# Designing a minibinder for a Rhodococcus YbjN domain

The target is a YbjN domain-containing protein from Rhodococcus sp. ABRD24, possibly just one domain of it. Its site combines β-strands with a neighboring helix, loops and the end of the chain.

Target sequence: MRLFTKETVPGVESGLAPLSQERIKAALKRAGWSYCVDADGDIGVTWVYGSFHFLINGDSGELLCVRGFWHGKVEESEYLRALKVCNAWNFEKLWPKAYVERDDEGVLRLHAELSVDYEHGLSDDQLLQHLACAIDTSMTFFERVNKRFPELWERARPQ

Starting minibinder, 65 residues: MKKYYLVVKDGEDLIIYPIETKLELEVVAEMVAEVMPPGTAKVVDEDTLLRFRLNQNGKPEDILN

Modelled complex:
């Protein structure tokens, strides 16, 4: 059910533009952040505690999803503990969304995700803020994970 | 089976393709070097790829290294 009508308002159209892959790349370059593109076309960056993908989802390409994954791998014996860490985080914090996912190889991974619907477009400053906030808050979550699973972190930390 | 990654420069982008093979890294690298222009591609293992990506987005102290 639609509760309100969307329409163009004078003065609002300036500075807002549709989300796109090229705008994400431009924002990363503007921030001085090097990126790689995978075979599926997804843009990714790597930081000390985890890596991130910048995904465009939605039927109209309106959803910007910054999805991070912790470098560590969760052992099956730690599964319930990892779920509790994610749940406590989600209860305490507004973002990012934290969760555990089993990958195609059966390995449990901890994720952090910040996703926003930009149906009406976004400015370049909003785009950069989304990328920066998502990475920064996700890195804070991963730092908590490092402290809760120090042996797993020690095995996974970049050398 | 061994897992490697082909890193290809395409304009300003670096594109990463996974490779699964029984061949040793050095053999795959030589095969890529025969067909790709110099400086446009490199074959690496997972640890090398991670270190490469991290060094490009490191903190200010990493820039001093």
């Amino acid at each position: 059910m639609r509760l309100f009508t969307k329409e163009t308002v004078p003065g609002v159209e300036s500075g807002l533009a549709p989300l796109s892959q090229e705008r994400i790349k431009a924002a990363l370059k503007r921030a001085g952040w090097s990126y790689c593109v995978d075979a599926d076309g997804d843009i990714g960056v790597t930081w000390v505690y985890g890596s991130f993908h910048f995904l465009i989802n939605g039927d109209s390409g309106e959803l910007l999803c910054v999805r991070g994954f912790w470098h560590g791998k969760v052992e099956e014996s730690e599964y319930l503990r990892a779920l509790k860490v994610c749940n406590a985080w989600n209860f305490e914090k507004l973002w990012p969304k934290a969760y555990v996912e089993r990958d195609d190889e059966g390995v449990l991974r901890l994720h952090a995700e910040l996703s926003v619907d930009y149906e009406h477009g976004l400015s370049d400053d909003q785009l950069l803020q989304h990328l920066a906030c998502a990475i920064d808050t996700s890195m804070t979550f991963f730092e908590r994970v490092n402290k809760r699973f120090p042996e797993l972190w020690e095995r996974a930390r970049p050398q | 089976m061994k897992k490697y990654y082909l890193v290809v420069k395409d304009g300003e982008d670096l594109i990463i393709y996974p490779i699964e093979t029984k061949l040793e890294l050095e053999v795959v690298a030589e095969m890529v070097a025969e067909v790709m222009p110099p400086g446009t591609a490199k074959v690496v293992d997972e640890d090398t790829l991670l270190r490469f990506r991290l060094n490009q987005n490191g903190k200010p102290e990493d820039i001093l290294n």

In the starting model, the binder's second strand pairs with target V37 and A39, binder E12 and D13 form salt bridges with target K29 and K25, and the binder's second helix lies against target T46, W47 and P158.

All structures and effects on binding here are computed, judged from how a structure prediction model rates the interface, and none is measured. Each trial mutates the incumbent, the best binder so far, and is compared with it.

## Trial 1

What happens when the binder takes I15H, I16W and R53W together?

Result: The set is predicted to destabilize the complex severely, and no reliable pose emerges. In the incumbent, I15 rests on target V37, while I16 touches target C36 and makes the backbone bonds that pair the strands. R53 hydrogen-bonds to target T46. Large rings may crowd this region, though no single mutation can be blamed.

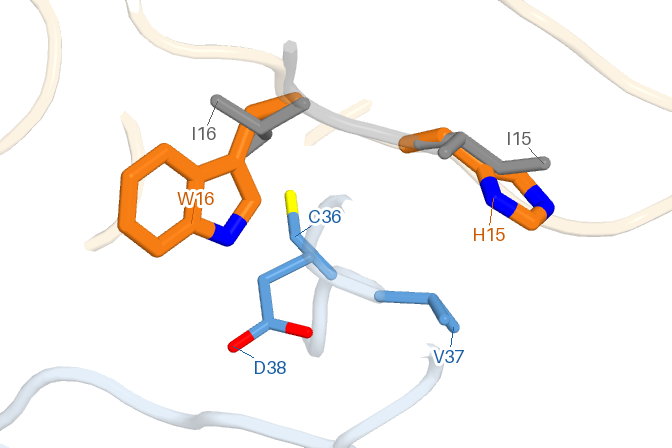
Binder I16W and I15H near target C36, V37 and D38, with old side chains gray, new ones orange and target residues blue. In every panel, a dashed line is a polar contact in that particular model; the text follows the consensus of the predictions, so the two can differ.

## Trial 2

How does R53V, in the second helix, fare alone?

Result: It is predicted to be neutral, so the incumbent stays. Valine keeps the packing against target C36 and T46 but gives up the hydrogen bond to T46, suggesting that packing is enough at this stage. Elsewhere, binder E20 comes near the similarly charged target E105.

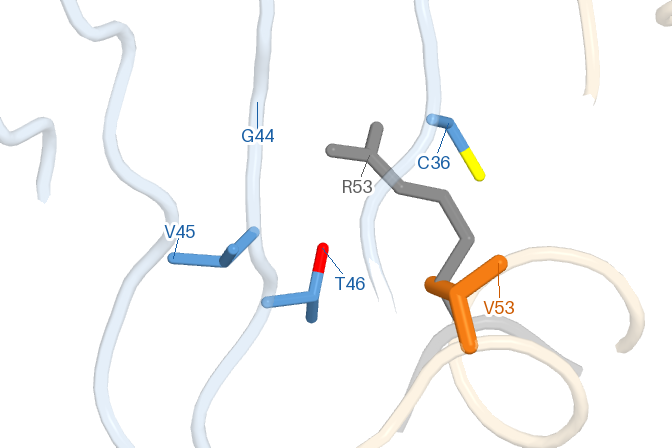
Binder R53V beside target C36, G44, V45 and T46.

## Trial 3

What does I16F do in the pairing strand?

Result: The calculation disfavors it, and the binder cannot be placed with confidence. Isoleucine's branched side chain suits a strand and fits against target C36. A rigid ring may need more room, disturbing the backbone pairing with target V37 and A39.

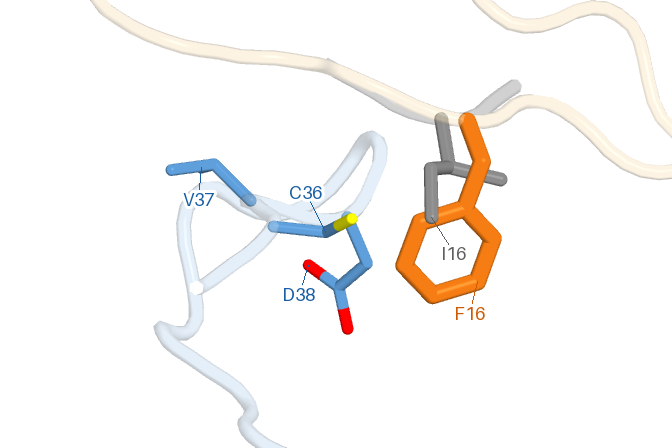
Binder I16F beside target C36, V37 and D38.

## Trial 4

Where do P18L, L50H and R53E leave the design?

Result: It comes out far behind in the prediction, with its position on the target uncertain. Binder P18 has no lasting target contact, but L50 meets target P158 and R53 meets target C36 and T46. Making a nonpolar contact more polar or reversing a charge could each be costly, and the trial cannot separate them.

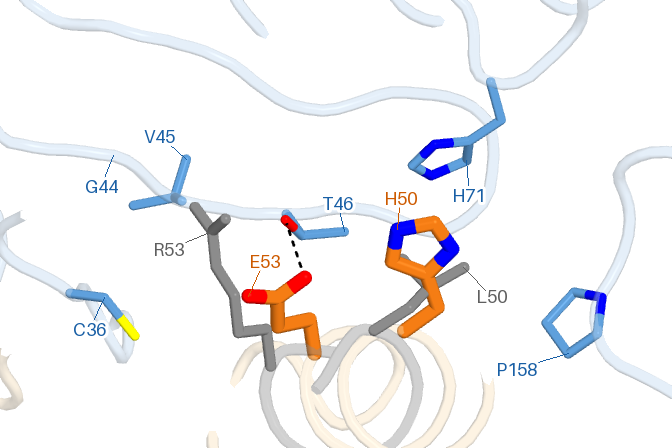
Binder R53E and L50H near target C36, T46, H71 and P158.

## Trial 5

What follows from Y5F, E20S and A29S?

Result: The trio is predicted to stabilize the complex, and it becomes the incumbent. These positions lie in the binder's first strand, second strand and first helix. None touches the target consistently before or after, so the contacts do not explain the gain.

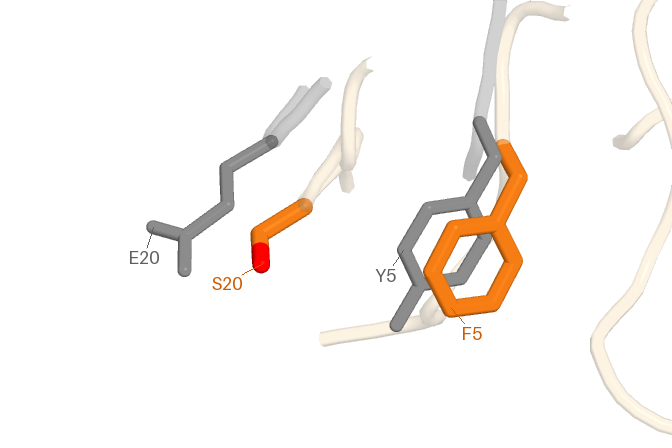
Binder Y5F and E20S, with no target residue close enough to draw.

## Trial 6

How does the prediction respond to D13F, Q56E and P60K?

Result: The combination is predicted to be highly deleterious, yielding no trustworthy arrangement. Binder D13 forms a salt bridge with target K25 and a hydrogen bond with target Y35, and phenylalanine's side chain can make neither. That is a plausible cause, although Q56, which grazes target W47, and P60, which has no stable contact, change too.

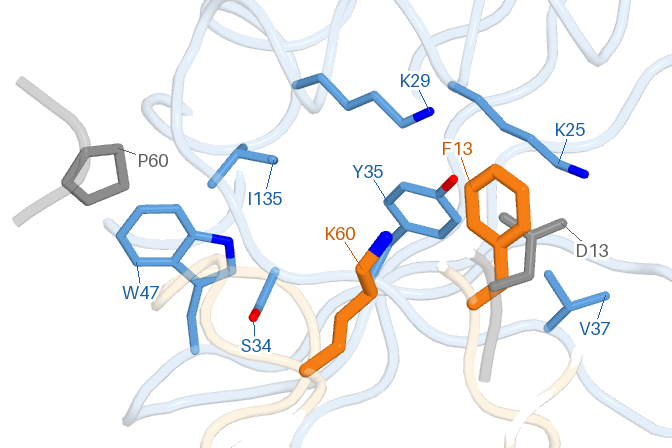
Binder D13F and P60K, laid onto the earlier design's pose, with target residues including K25, Y35, V37 and W47.

## Trial 7

What is the effect of G58A, in the loop after the second helix?

Result: The calculation favors it, and it is carried forward. Glycine makes no persistent target contact, and alanine only brushes target S34. Since alanine restricts the backbone more than glycine does, the gain may come from a steadier loop.

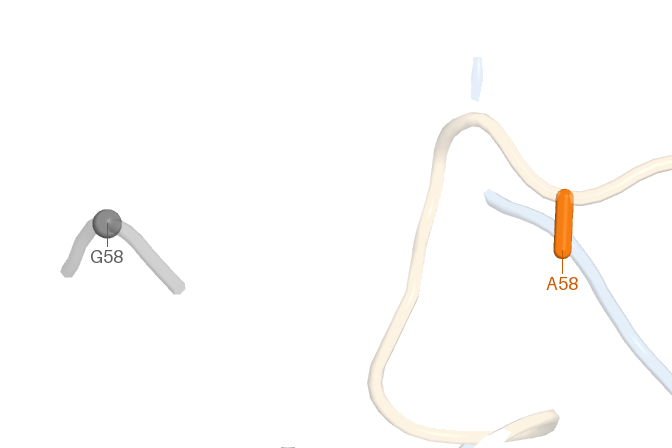
Binder G58A, with the old binder laid onto the new pose and no target residue near enough to draw.

## Trial 8

How do E12D, L23E and R53M compare with the incumbent?

Result: They come out behind in the prediction. Binder D12 preserves the salt bridge to target K29, and position 23 stays clear of the target. Methionine packs against target C36, V45 and T46 but lacks the hydrogen bonds that R53 now makes to T46 and the backbone of target G44. That loss may contribute, and a new salt bridge from binder K3 to target E105 does not rescue the variant.

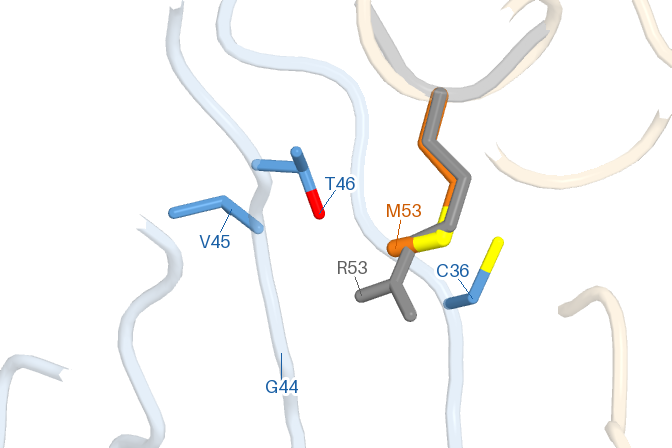
Binder R53M beside target C36, G44, V45 and T46.

## Trial 9

What about E12N, L50V and R53Y?

Result: These are strongly disfavored by the calculation, which finds no dependable binding mode. Asparagine removes the charge facing target K29, valine shortens the side chain reaching target P158, and tyrosine replaces the arginine bonded to target G44 and T46. Any of these could be responsible.

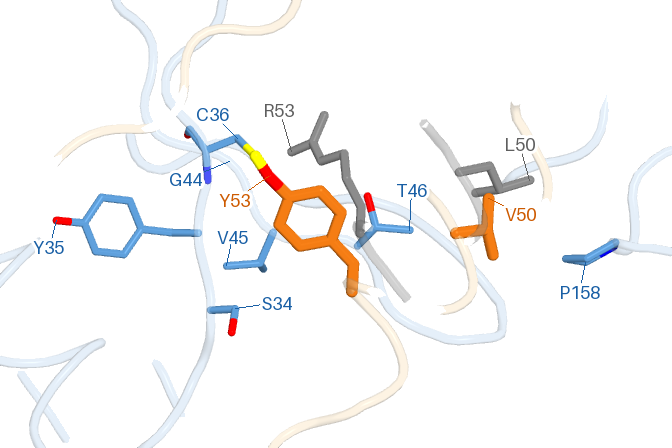
Binder R53Y and L50V near target C36, G44, T46 and P158.

## Trial 10

What comes of combining V7L, L50F and N57R?

Result: This variant comes out ahead in the prediction and takes over as the incumbent. Where L50 reaches only target P158, F50 also meets target T46 and H71, a patch that seems to suit a broad ring. Binder L7 stays off the target, and R57 just skims target S34.

Nearby, binder L14 gains packing against target C36. Binder Q56 trades its earlier bond to target S34 for a backbone-to-backbone one and also bonds to the backbone of target T46. The credit belongs to the mutations as a group.

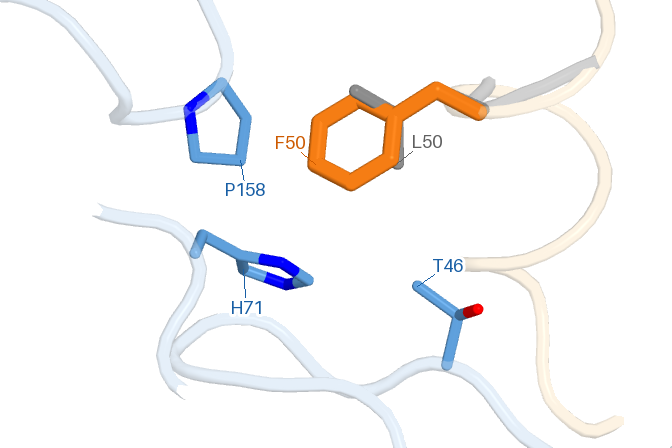
Binder L50F beside target T46, H71 and P158.

## Trial 11

How does R53N affect the design?

Result: A large destabilization of the complex is predicted. Asparagine still touches target T46, but it loses the hydrogen bonds to target G44 and T46 and the packing against target C36. Though polar, it is probably too short to stand in for arginine. The backbone bond to target S34 also shifts from binder A58 to N55.

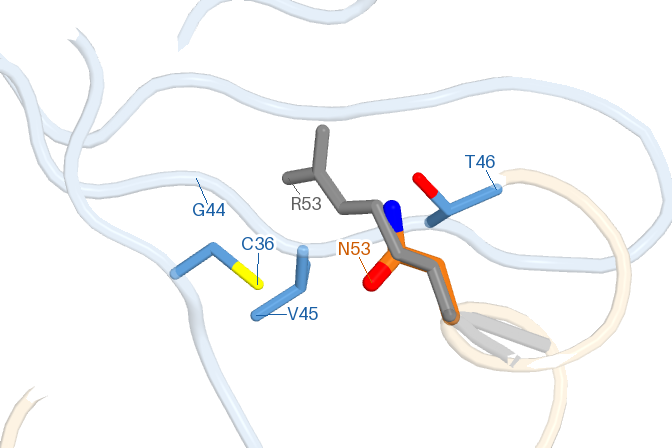
Binder R53N beside target C36, G44, V45 and T46.

## Trial 12

What happens with R53F, N55D and Q56P?

Result: The prediction puts this set far behind and leaves its pose unresolved. Binder N55 has only a glancing contact with target S34, but Q56 hydrogen-bonds to target S34, T46 and W47. Proline lacks both a backbone NH and glutamine's amide, and phenylalanine cannot supply R53's hydrogen bonds. Either loss could matter.

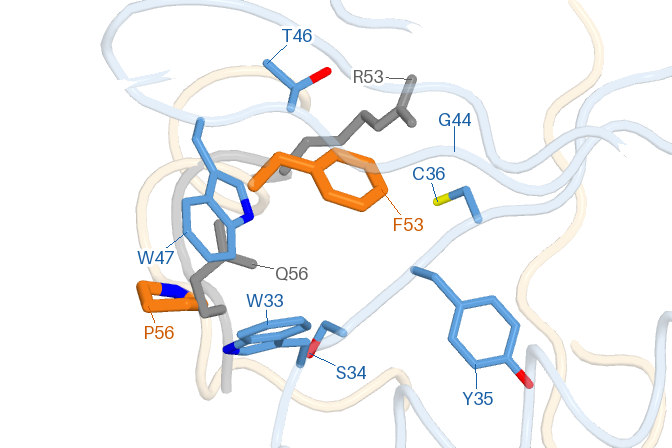
Binder R53F and Q56P near target S34, C36, G44, T46 and W47.

## Trial 13

What does D13Q do by itself?

Result: It is predicted to be deleterious. Glutamine hydrogen-bonds to target K25 and still lies against target Y35, but the salt bridge, the hydrogen bond to Y35 and the packing against target V37 disappear. A short, charged side chain appears to fit here better than a longer, neutral one.

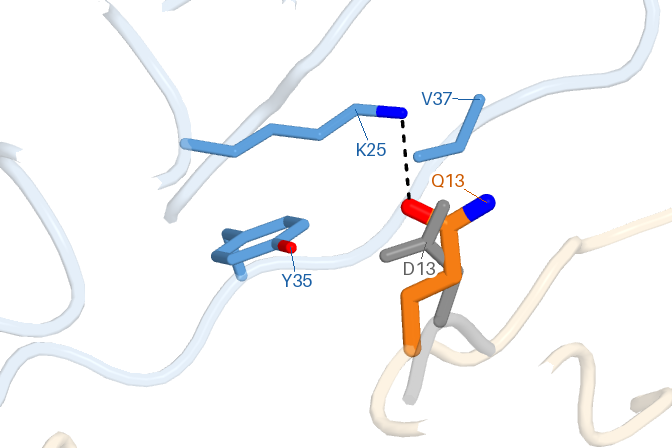
Binder D13Q beside target K25, Y35 and V37.

## Trial 14

How does R53M fare without accompanying mutations?

Result: The calculation disfavors it. Methionine again packs against target C36, V45 and T46 while giving up arginine's hydrogen bonds. Why, then, was valine neutral? Arginine was not yet bonded to target G44 in that earlier design, so there may have been less to lose. Valine is untested in this background.

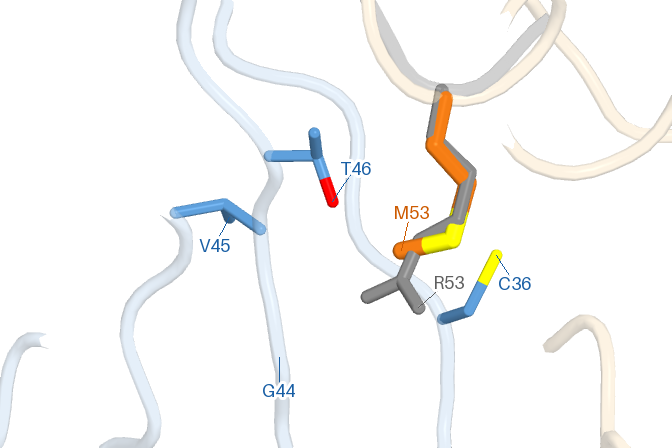
Binder R53M next to target C36, G44, V45 and T46.

## Trial 15

What is the outcome of L54M, in the second helix?

Result: It is predicted to destabilize the complex. Methionine retains leucine's contacts with target T46, W47 and P158 and adds target V48, so the contacts alone do not explain the loss. Perhaps compact leucine fits more snugly than a flexible chain.

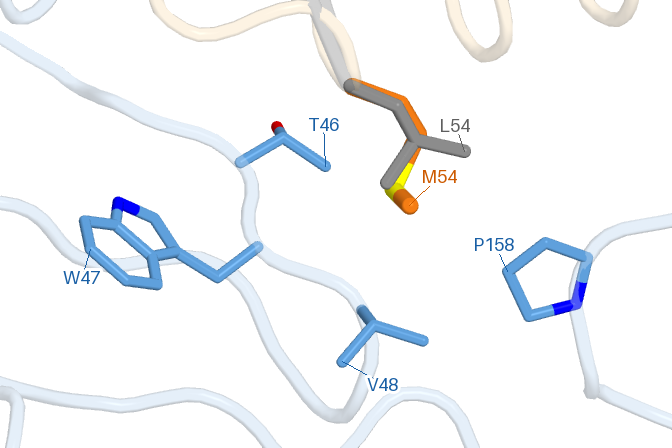
Binder L54M beside target T46, W47, V48 and P158.

## Trial 16

And what of L54Y at the same position?

Result: Tyrosine is heavily disfavored by the calculation. It touches target W47, V48 and P158 but leaves target T46. Binder R53 loses its bond to the backbone of target G44, and binder Q56 loses its bond to that of T46. The bulky ring may be pushing its neighbors out of place.

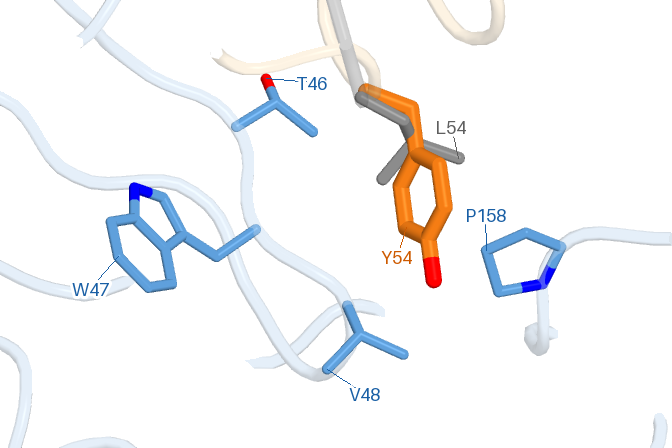
Binder L54Y beside target T46, W47, V48 and P158.

## What the target wants from a binder

The best design overall comes from trial 10 and carries Y5F, V7L, E20S, A29S, L50F, N57R and G58A. It is far ahead of the start in the prediction, with a confidently modelled interface.

Final sequence: MKKYFLLVKDGEDLIIYPISTKLELEVVSEMVAEVMPPGTAKVVDEDTLFRFRLNQRAKPEDILN

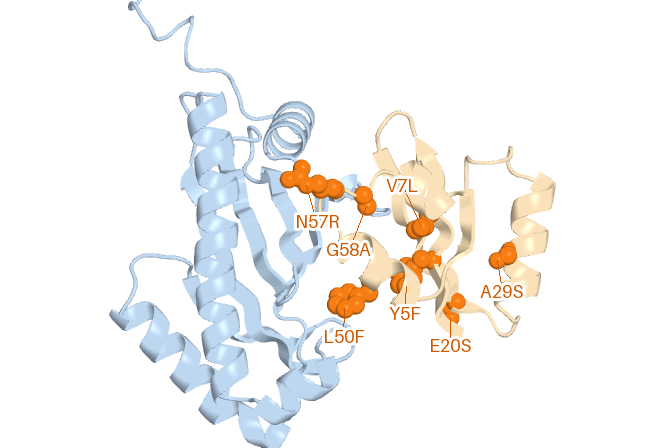
The final complex, with the target pale blue, the binder pale orange and side chains that differ from the start as orange spheres.

The predictions favor a binder strand that pairs with target V37 and A39 through L14 and I16, with isoleucine preferred to phenylalanine at 16. Beside it, they favor aspartate at 13 for target K25 and Y35. Binder E12 supplies a salt bridge to target K29, though it is never tested alone.

On the second helix, they favor arginine at 53, long enough to pack against target C36 and hydrogen-bond to target G44 and T46, and leucine at 54 against target T46, W47 and P158. Phenylalanine at 50, spanning target T46, H71 and P158, has support only as part of a group. In the following loop, Q56 hydrogen-bonds to target S34, T46 and W47, and alanine is preferred to glycine at 58.

The calculations argue against phenylalanine at 16, removing the charge at 13, asparagine or methionine at 53, and methionine or tyrosine at 54. Touching more target residues does not by itself improve predicted binding.